Scientist: The target is a thioredoxin family protein from Spirochaetales, or possibly one domain of it: MTLQILGSGCPKCQALERSARQAVSKLQINAEIEKVTDVDTMMEMGMMVSPGFAIDGTLLHSGKVLTAEQIERAIQQRLENSK

The binder is a nanobody, numbered sequentially along its chain, and starts as: QVQLQESGGGLVQPGGSLRLSCAASGFTLNGYSMYWVRQAPEKGLEWVSVIFPIEDVIYYADSVKGRFTVSRDNAKNTLYLQMNSLKPEDAAQYYCAKMTYDYPPGRDVVRGQGTQVTVSS

This is the structural model for those sequences.
Amino acid sequence: MTLQILGSGCPKCQALERSARQAVSKLQINAEIEKVTDVDTMMEMGMMVSPGFAIDGTLLHSGKVLTAEQIERAIQQRLENSK
Amino acid sequence: QVQLQESGGGLVQPGGSLRLSCAASGFTLNGYSMYWVRQAPEKGLEWVSVIFPIEDVIYYADSVKGRFTVSRDNAKNTLYLQMNSLKPEDAAQYYCAKMTYDYPPGRDVVRGQGTQVTVSS
Repeated sequence: MTLQILGSGCPKCQALERSARQAVSKLQINAEIEKVTDVDTMMEMGMMVSPGFAIDGTLLHSGKVLTAEQIERAIQQRLENSK
Repeated sequence: QVQLQESGGGLVQPGGSLRLSCAASGFTLNGYSMYWVRQAPEKGLEWVSVIFPIEDVIYYADSVKGRFTVSRDNAKNTLYLQMNSLKPEDAAQYYCAKMTYDYPPGRDVVRGQGTQVTVSS
């Protein structure tokens, strides 16, 4: 499972990354965190407003910093939907 | 298998309204970003709107903003597009879509057969 942080590395992007790292740590899952900074890739992934958050190439949110709890719920829901 | 089926298209006069439906099977809509796109004859696909599953954040193309509204009914696993104040330029085959990004590069898109919207004066 790969979590993607879409953005230019701005303060909101860094805060989103911290939230993602906290969620992965709390769930004790084997997940990679990728920072996506290439503009063409961000557009192809469907980002509307920075920052963006994706799991395994599916963009789940655009335009706000998510909390660790929101990311935990998104991870759990994605695992349930893959069943 | 993952499937999408659009419905609700038809013939409407300029200024009229239609509501499109997109029924999903094989996956749960509220876990994915869902798109409405459209294709007019001899044109490429045009993005219309997206709804993101976290906080149900919605974005619209400028050409439809203020006239179209996306909604989702999780109990029916169905996405809707309410189209108001329809214009001749809105005439197109409308598709709902589930999109992911894969490596090697490219978008992987699942869509249905579409539903036709015709606007005639």

How does it sit on the target?

Colleague: The prediction gives it no reliable placement. All the structures and binding outcomes here are computed, and none is measured experimentally.

Scientist: After T28D in CDR1 and I54N in CDR2, how well does this nanobody bind?

Colleague: Less well than before, by prediction. One replacement adds a negative charge, and the other turns a hydrophobic side chain polar. Neither design has a dependable pose, so contacts cannot show which matters.

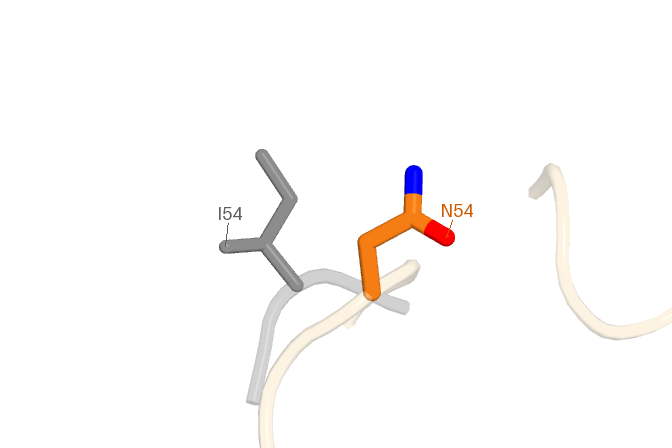
I54N, with the old binder laid onto the new pose and no target residue near enough to draw; close-ups show old side chains gray, new ones orange and target residues blue. In every panel, a dashed line is a polar contact in that particular model; a bond that most other predictions lack is treated as absent in the text.

Scientist: Would N30L in CDR1 with F52W in CDR2 disrupt binding?

Colleague: Yes, predicted binding is weaker. Both add hydrophobic surface, and tryptophan needs more room than phenylalanine, but the placement stays too uncertain to blame either.

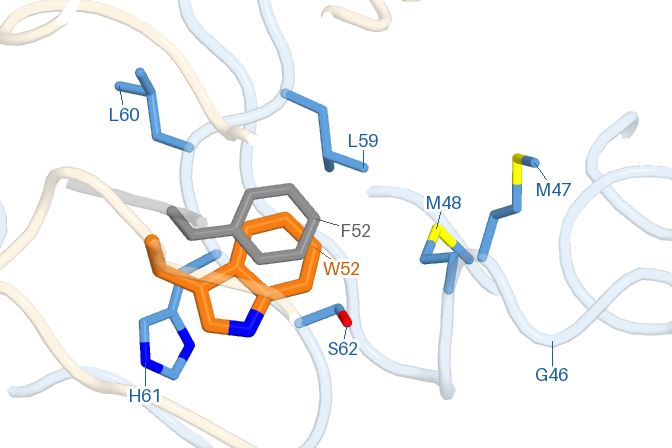
F52W, with target residues including M48, L59, H61 and S62.

Scientist: Would a variant with Y59I in CDR2 and Y101S in CDR3 bind less well than the running best?

Colleague: Yes, it is expected to bind less well. Two aromatic rings give way to smaller side chains, which may cost packing surface, though there is no trustworthy pose to check.

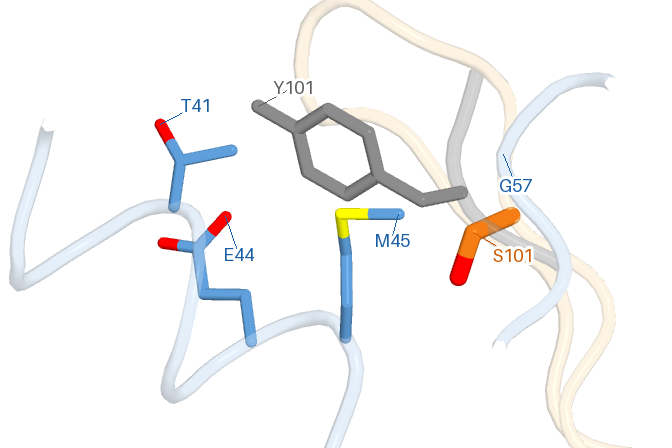
Y101S, with target residues T41, E44, M45 and G57.

Scientist: How well does the nanobody bind after F52L alone?

Colleague: Predicted binding falls, so the start remains the running best. Leucine keeps this CDR2 position hydrophobic without the ring. The binder still has no settled position, leaving the loss unexplained.

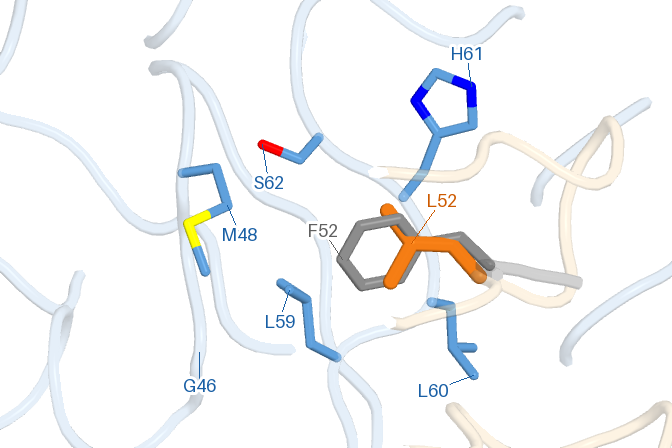
F52L, with target residues including M48, L59, H61 and S62.

Scientist: Would G106L and R107K, both in CDR3, disrupt binding?

Colleague: No, modelled binding looks undisturbed, though the pair is not kept. Leucine adds bulk where glycine allows flexibility, and lysine preserves the positive charge. Neither new side chain touches the target consistently.

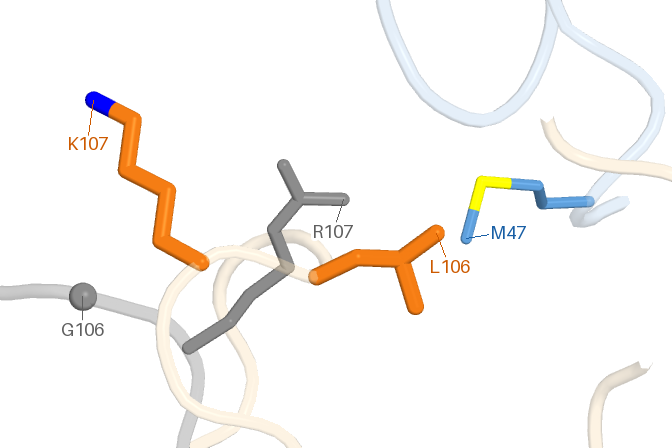
G106L and R107K near target M47, with the old binder laid onto the new pose.

Scientist: Would the G31L variant bind less well than the running best?

Colleague: No, it is predicted to bind better, and becomes the running best. The binder now has a defined pose, with L31 in CDR1 resting against Q77 and N81 on a target helix and making a backbone hydrogen bond to target R78. Leucine plausibly anchors the loop by supplying packing surface that glycine lacks and limiting backbone freedom.

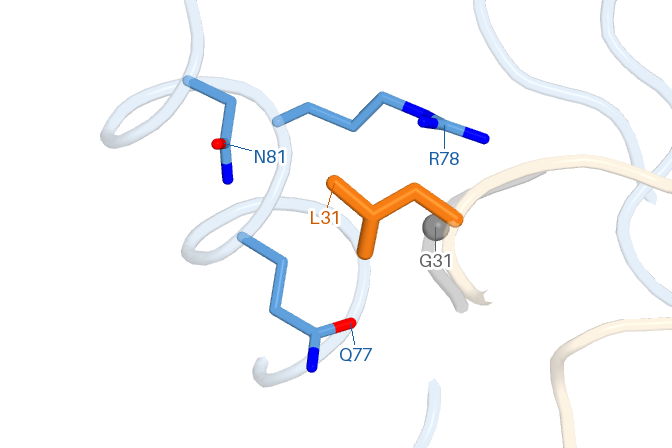
G31L, with target residues Q77, R78 and N81.

Scientist: With L31 carried forward, how well does it bind after S33P?

Colleague: About as well as before in the prediction, so serine stays. In CDR1, S33 hydrogen-bonds to the backbone of target L59, whereas proline packs against that residue. Binder E55 also loses its hydrogen bond to target H61. The new packing may roughly offset those losses.

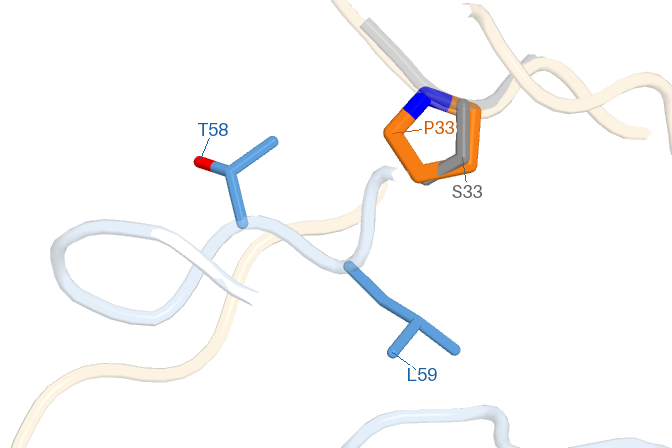
S33P, with target residues T58 and L59.

Scientist: Would I54N on its own disrupt binding?

Colleague: Yes, predicted binding is severely disrupted. In the running best, I54 lies against target L60, H61 and L66, and its backbone hydrogen-bonds to that of L60, on a strand. With asparagine, the pose becomes unreliable. A polar amide probably fits poorly between those leucines.

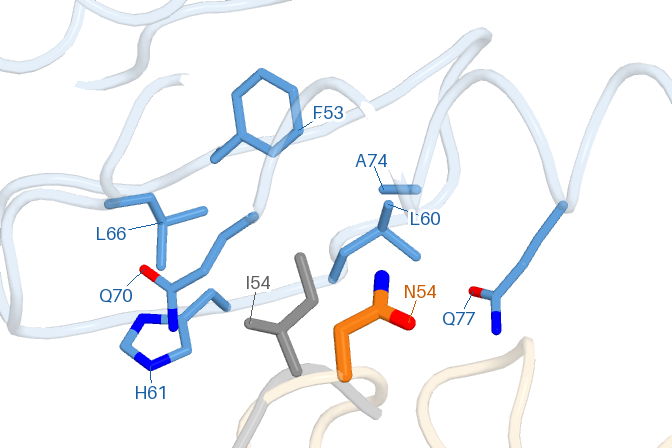
I54N laid onto the earlier design's pose, with target residues including L60, H61 and L66.

Scientist: Would I54Q bind less well than the running best?

Colleague: Yes, far less well by prediction, and again the placement is uncertain. Glutamine reaches farther than asparagine but also ends in an amide, suggesting that length cannot substitute for isoleucine's hydrophobic fit.

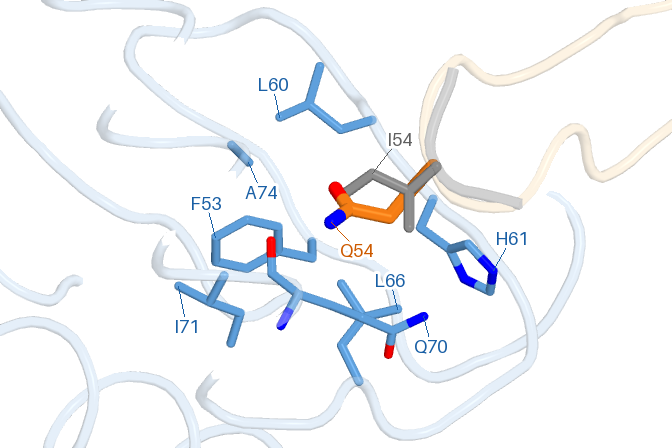
I54Q laid onto the earlier design's pose, with target residues including L60, H61 and L66.

Scientist: How well does it bind after F52L, now that L31 is present?

Colleague: Better than before, the prediction says, and L52 is kept. Phenylalanine contacts target M48, L59, L60, H61 and S62. Leucine retains L59, H61 and S62, while binder L31 gains packing against target R78. The smaller side chain may let CDR1 settle closer to the helix. Since the same replacement hurts the starting design, its benefit appears to depend on L31.

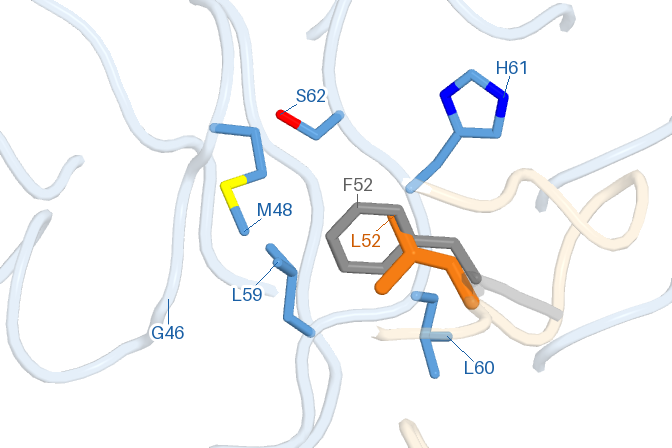
F52L, with target residues including M48, L59, L60, H61 and S62.

Scientist: Would S33P together with P105R disrupt binding?

Colleague: No, they enhance computed binding, and both carry forward. P33 gives up serine's hydrogen bond and only grazes target T58 and L59. Position 105, in CDR3, has no lasting target contact as either residue. Elsewhere, binder V50 gains packing against target M48, so the loops may be sitting differently. S33P alone makes little difference in the F52 design, but that is another background, so neither replacement can take the credit.

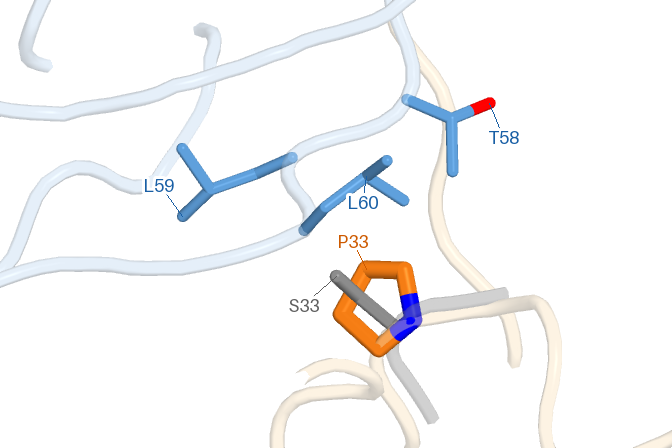
S33P, with target residues T58, L59 and L60.

Scientist: Would the Y103K variant bind less well than this running best?

Colleague: No, it is expected to bind better, and K103 is kept. The CDR3 tyrosine has no consistent partner on the target, while lysine forms a salt bridge with E34 on a target strand. Its flexible, positively charged side chain seems to turn an idle position into a useful one.

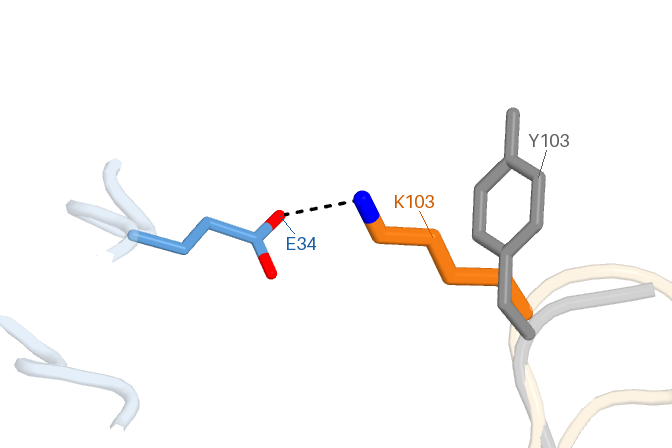
Y103K, with target residue E34.

Scientist: After I54V, how well does it bind?

Colleague: Much less well, according to the prediction. Isoleucine's fit against target L60, H61 and L66 gives way to an uncertain pose. Valine is also hydrophobic and branched, just one carbon shorter. Taken with asparagine and glutamine, this suggests the site needs both nonpolar character and sufficient reach.

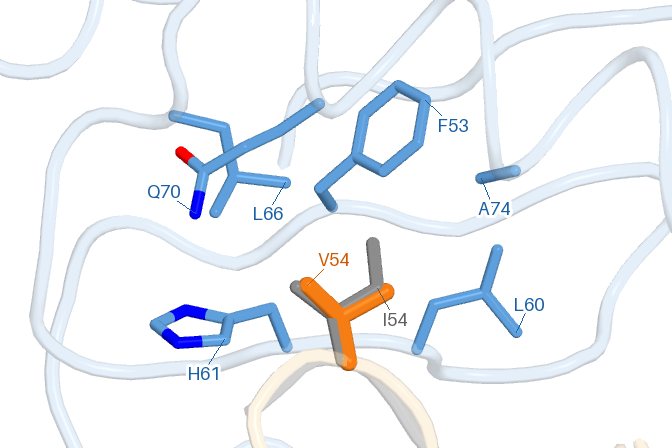
I54V, with target residues including F53, L60, H61 and L66.

Scientist: Would E55S in CDR2 disrupt binding?

Colleague: Yes, modelled binding drops sharply. Glutamate hydrogen-bonds to target H61 and Q70 and forms a salt bridge with target K64. Serine keeps only the bond to Q70. Binder I54 gains a backbone hydrogen bond to target H61, but that apparently cannot make up for glutamate's charge and length.

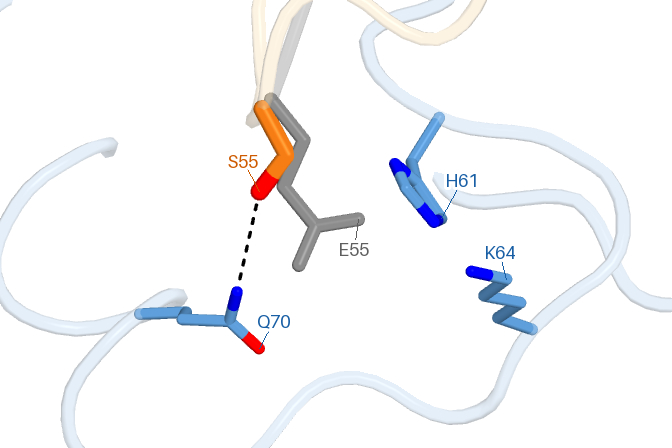
E55S, with target residues H61, K64 and Q70.

Scientist: Would Y101L with K103R bind less well than the running best?

Colleague: Yes, it is predicted to bind far less well. Y101 lies against target T41, E44 and M45 on a helix, and meets target G57 through packing and a hydrogen bond between backbones. K103 pairs with target E34. The variant cannot be placed reliably. Arginine preserves the charge, which makes the lost ring a suspect, but the two effects are not separated.

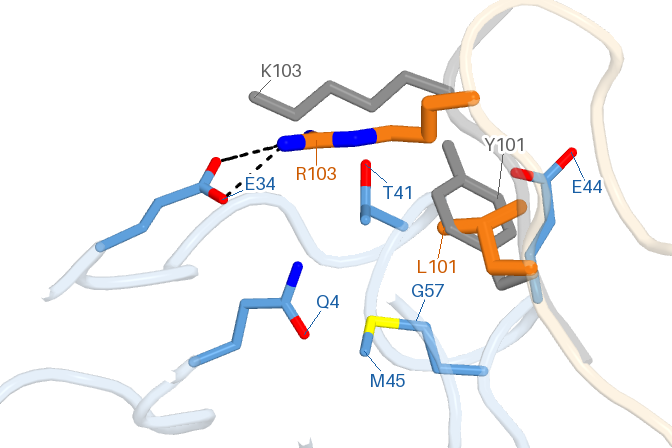
Y101L and K103R, with target residues including E34, T41, E44, M45 and G57.

Scientist: How well does it bind after T28P?

Colleague: Predicted binding is about the same, and threonine stays. Its hydrogen bond from CDR1 to target N81 becomes proline packing on the same residue, while binder M99 gains contact with target M45. This looks like an even trade.

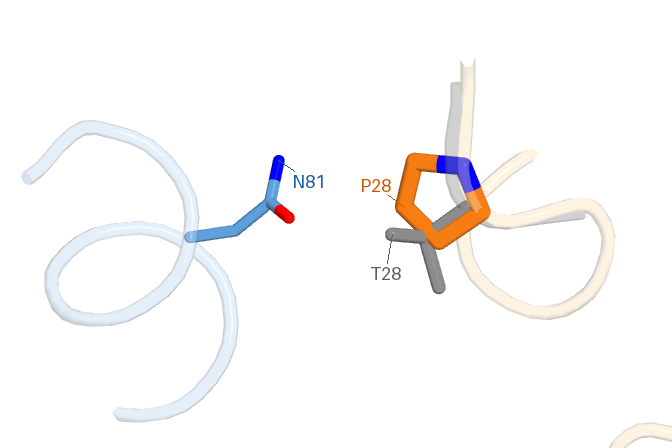
T28P, with target residue N81.

Scientist: Would G106R disrupt binding?

Colleague: Yes, computed binding is much weaker. Glycine only brushes target E44, whereas arginine forms a salt bridge with it, so the contacts do not explain the loss. Arginine might disturb CDR3 by crowding another positive charge among K103, R105 and R107. Leucine at 106, which is uncharged, is tolerated alongside R107K, though in the starting design.

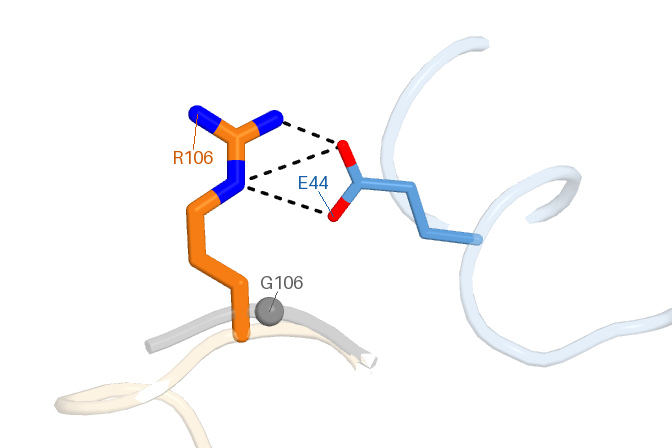
G106R, with target residue E44.

Scientist: Which design is best overall?

Colleague: The one carrying G31L, S33P, F52L, Y103K and P105R. It is predicted to bind far better than the start, with a confidently modelled interface: QVQLQESGGGLVQPGGSLRLSCAASGFTLNLYPMYWVRQAPEKGLEWVSVILPIEDVIYYADSVKGRFTVSRDNAKNTLYLQMNSLKPEDAAQYYCAKMTYDKPRGRDVVRGQGTQVTVSS

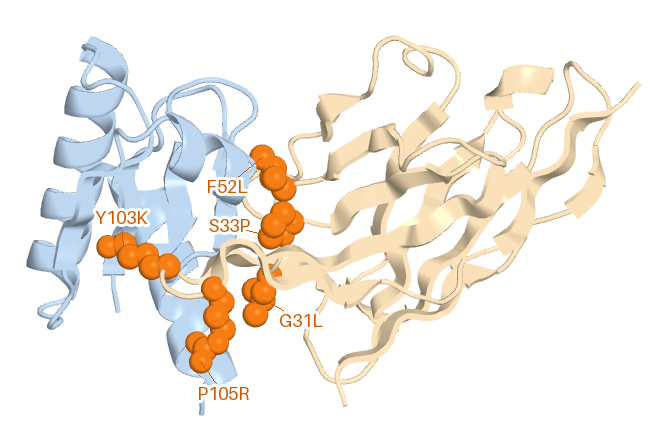
The whole final complex, with the target pale blue, the binder pale orange and side chains that differ from the start as orange spheres.

Scientist: What does this target want from a binder?

Colleague: The predictions favor closely fitted hydrophobic side chains along the target strand from L59 to S62: isoleucine at binder position 54, and leucine at 52 once L31 lies against the helix bearing target Q77, R78 and N81. Binder W47, V50 and Y59 gather around target M48, and the aromatic Y101 covers target T41, E44 and M45. Around that packing, they favor complementary charges, with binder E55 facing target K64 and binder K103 facing target E34. Proline is tolerated at binder positions 28 and 33.

They argue against shortening I54 or making it polar, trading E55 for serine, combining Y101L with K103R, and putting arginine at 106, even though it offers a salt bridge.